# Tuning a nanobody against an HdeA/HdeB family protein

The target is an HdeA/HdeB family protein from Alphaproteobacteria. Its site is a largely helical surface where aromatic and small side chains mix with charged ones, and the binder is a nanobody.

Target sequence: MKLVIAICCTTMLVTCQEAAAATPALSAVDFSTMSCEQFWQRTPASDRGPFLFWLSGYFGHKKSSPVLDPASFTEKTKALADYCAKQPGDNVLSAAEKAFSD

Starting nanobody: QWQLVESGGGLVQAGGSLRLSCTASGFTGDIIFTGWYRQTAGNEREWVAFIFSGGSTNYADSVKGRFTISRDNAKNTVYLQMNSLKPEDTAVYYCAADVLYFRRGLIQFAEYWGQGTPVTVSS

Modelled complex:
Amino acid sequence: MKLVIAICCTTMLVTCQEAAAATPALSAVDFSTMSCEQFWQRTPASDRGPFLFWLSGYFGHKKSSPVLDPASFTEKTKALADYCAKQPGDNVLSAAEKAFSD
Amino acid sequence: QWQLVESGGGLVQAGGSLRLSCTASGFTGDIIFTGWYRQTAGNEREWVAFIFSGGSTNYADSVKGRFTISRDNAKNTVYLQMNSLKPEDTAVYYCAADVLYFRRGLIQFAEYWGQGTPVTVSS
């Protein structure tokens, strides 16, 4: 009785702490498995900005270009958004390659 | 300074139509998209329809064929035409805009929301 009650209370506390600690564990983001819809419609705006800078840098590195040009970045961001609107099921990494590789 | 003003919500019978408007003003950055979300009591906000800066549109499966999003650039206004309304379309509808700003040569992202306009579809 005492051990069962203590185990249940401890288990409920651990379960409640796990639920109350619904702070997600940090996890890797793999853009090769993220769809355009997930990126544009289901990702918070606070995450999209950093993701776009990462993708811009990723494809900039493949072109051996360390330049971040705000006008070009804006144009390419708009192009990516327009492509993804037409192809919401497409992979966002492949879409970003088309937008950022020039 | 900026404003994102919604209008056009109200009460309508099932099978009816409503047209929502979202007028943007005072933005100094580049709007990437303007769109509509909706929220029912006790649920998370869900996306409905977006129009992107290039004019392309996207719709949630639940509204495809019934809702149409459009833009009038002269009025800085985005419209959501809602036809064949169902009781399950009852929600508070929010306009949202995703904006890129140039400030001191830096790129910044911001997301803006309207106050919400309630839509009730009676059976």

Residues are numbered sequentially along each chain, without an antibody numbering scheme. All structures and outcomes here come from computation, and none from an experiment.

In the starting model, the nanobody's first binding loop, CDR1, lies against target Trp40, Arg48, Thr74 and Lys78. CDR2 meets the stretch from Lys78 to Lys86, CDR3 reaches from Arg48 across Phe53 and Phe73, and the framework touches Glu37 and Gln41. Each trial makes one replacement in the best nanobody so far, called the template.

## 1. I32V

Shortening Ile32 in CDR1 with I32V is computed to be neutral, so the template stays. Isoleucine rests against target Trp40 and Lys78, while valine, one carbon smaller, reaches only Trp40. The contact with the lysine appears dispensable.

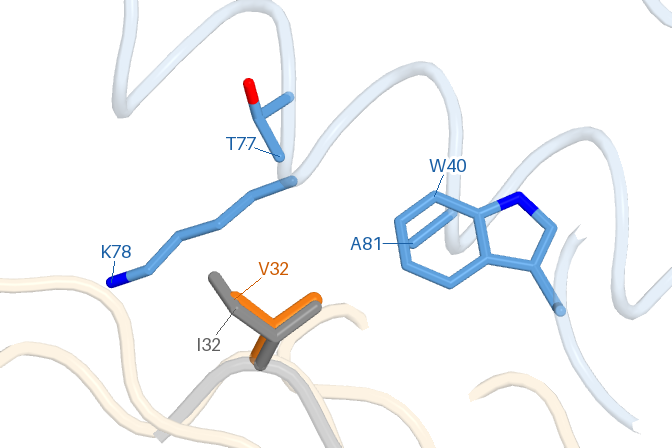
I32V is shown with target Trp40, Thr77, Lys78 and Ala81, with the old side chain gray, the new one orange and the target's residues blue. Here and below, any dashes link polar atoms that lie close in one sampled model; the text counts only contacts that most of the models share.

## 2. S53W

The CDR2 replacement S53W leaves predicted stability about the same and is not kept. Like serine, the much larger tryptophan touches target Lys78. Elsewhere, binder Asp30 loses contact with target Thr74, binder Ile32 leaves Lys78, and binder Ser56 gives up a hydrogen bond to target Asp82. The interface seems to accommodate the bulk without profiting from it.

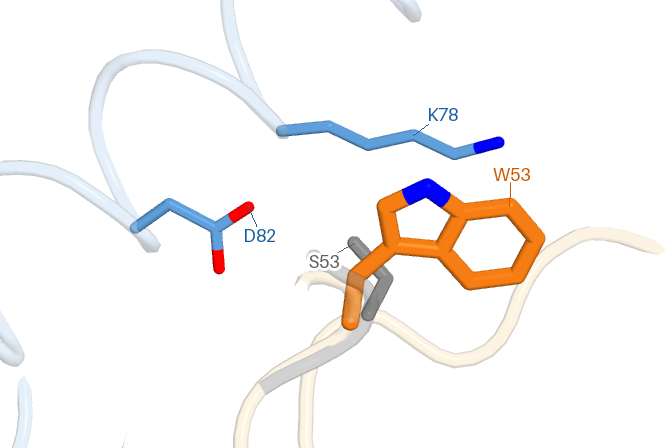
S53W is shown beside target Lys78 and Asp82.

## 3. D98Q

In CDR3, D98Q is predicted neither to stabilize nor to destabilize the complex, and the template is unchanged. The salt bridge from binder Asp98 to target Arg48 becomes a hydrogen bond from glutamine. Target Asp82 meanwhile trades a hydrogen bond with binder Ser56 for one with the backbone of binder Gly54. Position 98 apparently does not need its negative charge.

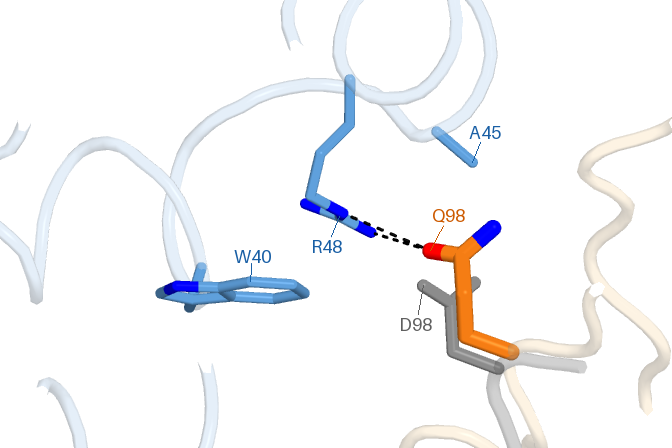
D98Q appears with target Trp40, Ala45 and Arg48.

## 4. N58F

N58F, in CDR2, is computed to be unfavorable and is set aside. Asparagine hydrogen-bonds to the backbone of target Ala85, whereas the phenylalanine variant cannot be placed reliably on the target. A large, rigid ring may fit poorly here, but there are no dependable new contacts to confirm that.

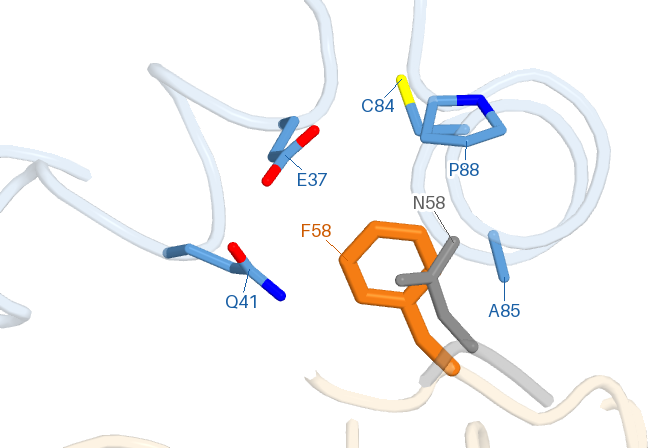
N58F is shown with target Glu37, Gln41, Cys84, Ala85 and Pro88.

## 5. D98S

The prediction for D98S is essentially no change, so the template keeps Asp98. Serine, like glutamine, exchanges the salt bridge with target Arg48 for a hydrogen bond. Polar side chains of different length and charge thus look interchangeable, perhaps because binder Glu111 also pairs with that arginine.

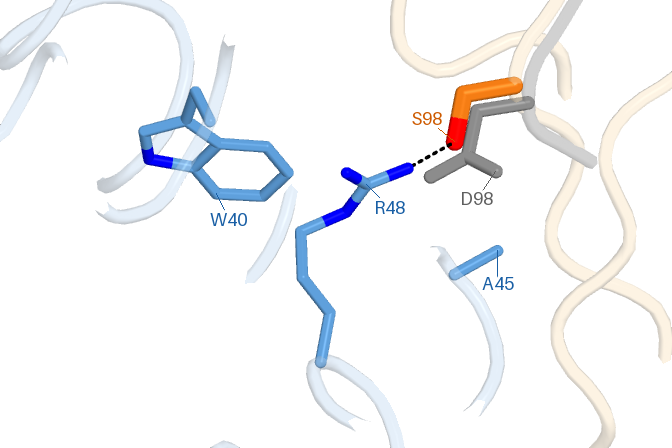
D98S is drawn beside target Trp40, Ala45 and Arg48.

## 6. D98F

D98F is predicted to stabilize the complex greatly, and this variant becomes the template. In place of the salt bridge, the phenylalanine ring nestles against target Trp40, Ala45 and Arg48. An aromatic ring can cover nonpolar surface, including the carbon chain of an arginine, and this burial probably supplies what the polar residues could not.

Target Asp82 again switches a hydrogen bond from binder Ser56 to the Gly54 backbone. The same switch accompanies the neutral D98Q, so it is unlikely to account for the gain.

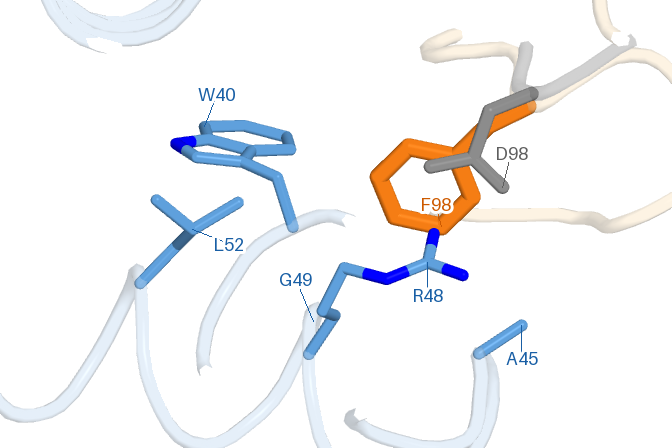
D98F is shown among target Trp40, Ala45, Arg48, Gly49 and Leu52.

## 7. I32R

Back in CDR1, I32R is computed to be strongly unfavorable and is dropped. In the template, Ile32 leans on target Trp40; with arginine, the model finds no trustworthy binding arrangement. A long, positively charged side chain plausibly suits neither that aromatic neighbor nor the nearby target Lys78.

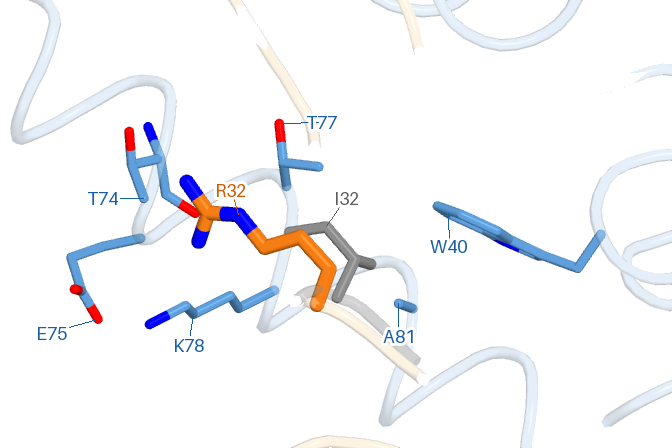
The I32R variant is laid onto the earlier design's pose, near target Trp40, Thr74, Thr77 and Lys78.

## 8. S56T

Adding a methyl group in CDR2 through S56T is predicted to destabilize the complex, so serine stays. Ser56 touches target Lys86, and threonine keeps that contact while also reaching Ala85. The contacts do not explain the loss, and they show that touching more of the target need not help.

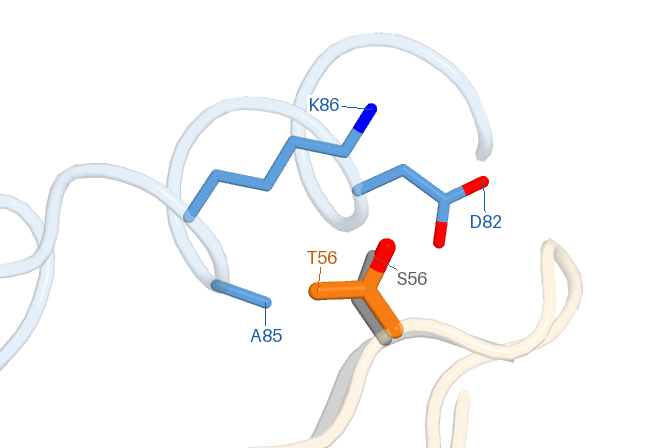
S56T appears with target Asp82, Ala85 and Lys86.

## 9. S53R

A large destabilization is predicted for S53R, which is not carried forward. Binder Ser53 only grazes target Lys78 and Asp82, and the arginine variant's placement is too uncertain to interpret. Since tryptophan is tolerated here on the earlier template, size alone is an unlikely cause. A positive charge close to Lys78 is the more plausible one.

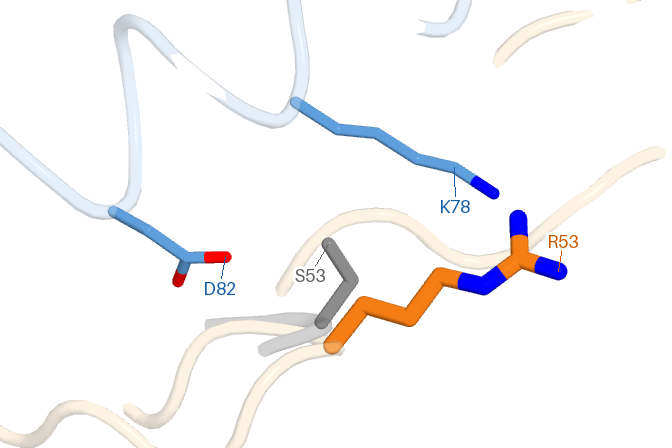
The S53R variant is superimposed on the earlier design's pose, beside target Lys78 and Asp82.

## 10. F52S

F52S, in CDR2, is computed to be favorable and joins Phe98 in the template. Phenylalanine lies against target Trp40, Ala81 and Ala85. The much smaller serine instead touches target Asp82 and hydrogen-bonds to it, a natural pairing of hydroxyl and carboxylate.

The neighbors adjust as well. Binder Trp47 gains a hydrogen bond to target Gln41, binder Phe50 reaches Ala85, and the backbone bond to Asp82 passes from binder Gly54 to Ser56. Binder Asn58 loses its hydrogen bonds to Gln41 and the Ala85 backbone. Removing the ring may let the whole loop settle differently, so the benefit need not come from the serine's own bond alone.

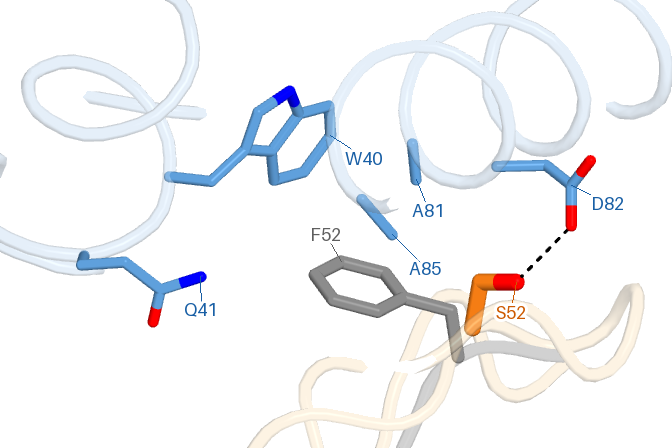
F52S is shown with target Trp40, Gln41, Ala81, Asp82 and Ala85.

## 11. D30K

Reversing a CDR1 charge with D30K is predicted to destabilize the complex severely, and the template keeps Asp30. The aspartate contacts target Thr74 and forms a salt bridge with Lys78. No reliable bound structure emerges for the variant, but repulsion between the new lysine and Lys78 is a reasonable inference.

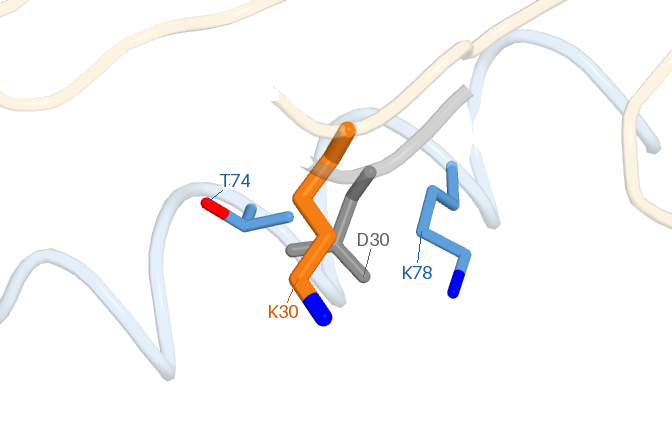
D30K is drawn with target Thr74 and Lys78.

## 12. N58L

N58L makes no appreciable computed difference and is not adopted. In this template, Asn58 simply rests against target Ala85 and Pro88. Leucine retains only the proline contact, and binder Trp47 loses its hydrogen bond to target Gln41. Leucine seems easier to accommodate than phenylalanine, although the two are tested on different templates.

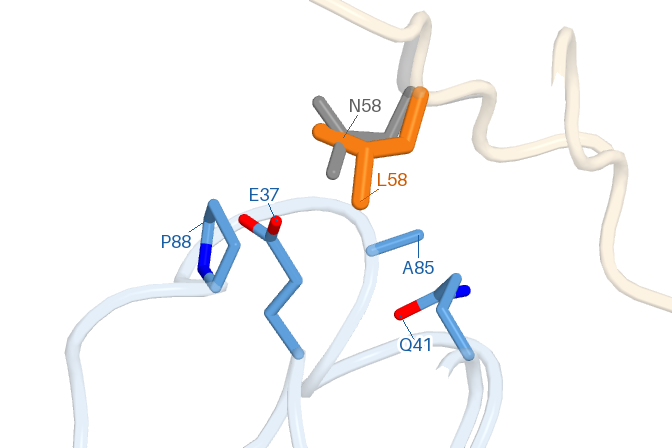
N58L appears beside target Glu37, Gln41, Ala85 and Pro88.

## 13. L100I

The CDR3 replacement L100I is predicted to stabilize the complex and enters the template. Leucine contacts target Phe73 and Thr74; isoleucine holds both and adds Thr77, while binder Ser56 loses touch with target Lys86. The two side chains are equal in size, so the gain probably reflects shape: branching nearer the backbone may fit this face of the helix more closely.

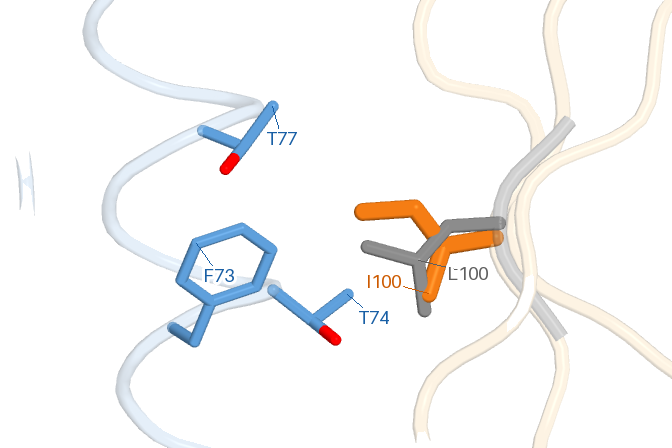
L100I is shown against target Phe73, Thr74 and Thr77.

## 14. F33L

F33L, in CDR1, is computed to be unfavorable, so Phe33 remains. Its ring contacts target Trp40 and Arg48. Leucine keeps Trp40 but exchanges Arg48 for Ala81, and binder Ser56 regains target Lys86. A broad, flat ring seems to span the tryptophan and arginine in a way that leucine cannot.

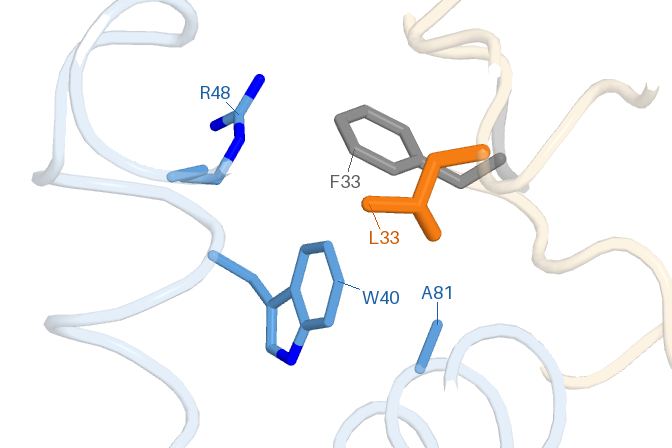
F33L is drawn among target Trp40, Arg48 and Ala81.

## 15. D30S

With D30S, predicted stability is about level, and the template stands. Serine loses the aspartate's salt bridge to target Lys78 and only brushes that residue and Thr74, while binder Ser56 again picks up target Lys86. Because removing the negative charge costs so little, the penalty for D30K probably comes from introducing lysine rather than from breaking the bridge.

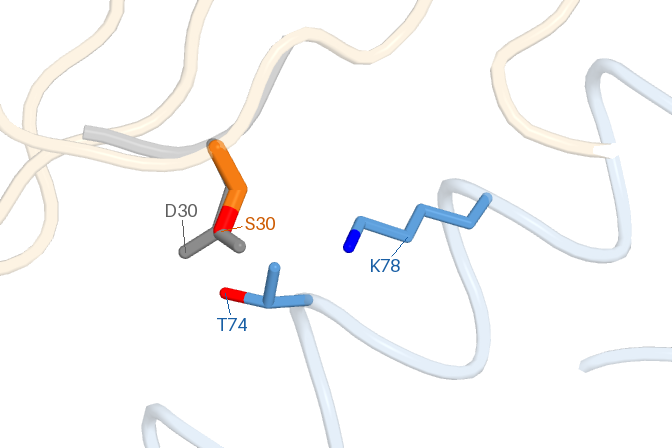
D30S is shown with target Thr74 and Lys78, with the old binder laid onto the new pose.

## 16. I32M

I32M is predicted to destabilize the complex and is not kept. Binder Ile32 now sits against target Trp40 and Thr77, whereas methionine touches Thr77 and Lys78 and leaves the tryptophan. Together with the tolerated valine and the strongly unfavorable arginine, this suggests that position 32 suits a compact, branched, nonpolar side chain that stays on Trp40.

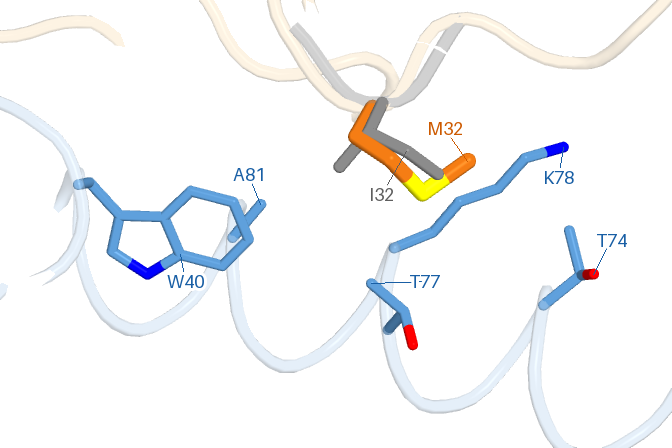
I32M appears with target Trp40, Thr74, Thr77, Lys78 and Ala81.

## The final design and what the target wants

The best design is the template from trial 13, carrying F52S, D98F and L100I. It is computed to be far more favorable than the start, and its interface is modelled with confidence.

Final nanobody: QWQLVESGGGLVQAGGSLRLSCTASGFTGDIIFTGWYRQTAGNEREWVAFISSGGSTNYADSVKGRFTISRDNAKNTVYLQMNSLKPEDTAVYYCAAFVIYFRRGLIQFAEYWGQGTPVTVSS

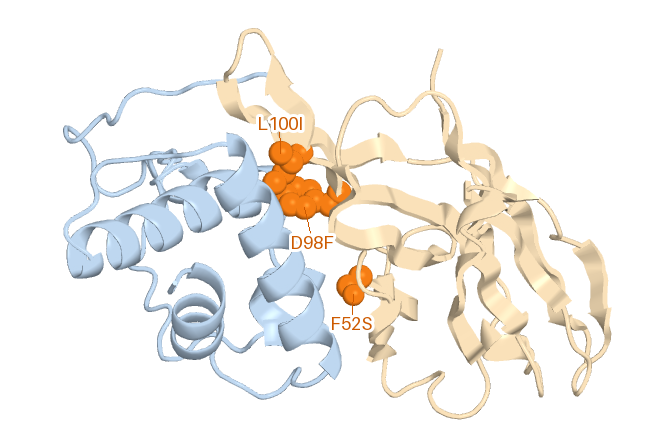
The whole final complex is shown with the target pale blue, the binder pale orange and the side chains that differ from the start as orange spheres.

The predictions favor nonpolar coverage around target Trp40 and Arg48, with aromatic rings at binder positions 33 and 98 and isoleucine or valine at 32. Isoleucine is preferred to leucine at 100, against target Phe73, Thr74 and Thr77. Binder Ile107 and Phe109 cover target Phe53 and Phe73, and binder Glu111 pairs with Arg48, although no trial tests these positions.

Near target Asp82, the predictions favor small hydrogen-bonding residues, with serine at both binder positions 52 and 56. Position 30 accepts aspartate or serine, 53 accepts serine or tryptophan, and 58 accepts asparagine or leucine. The models disfavor methionine at 32, leucine at 33, threonine at 56 and phenylalanine at 58. Most strongly, they argue against long, positively charged side chains at binder positions 30, 32 and 53, all close to target Lys78.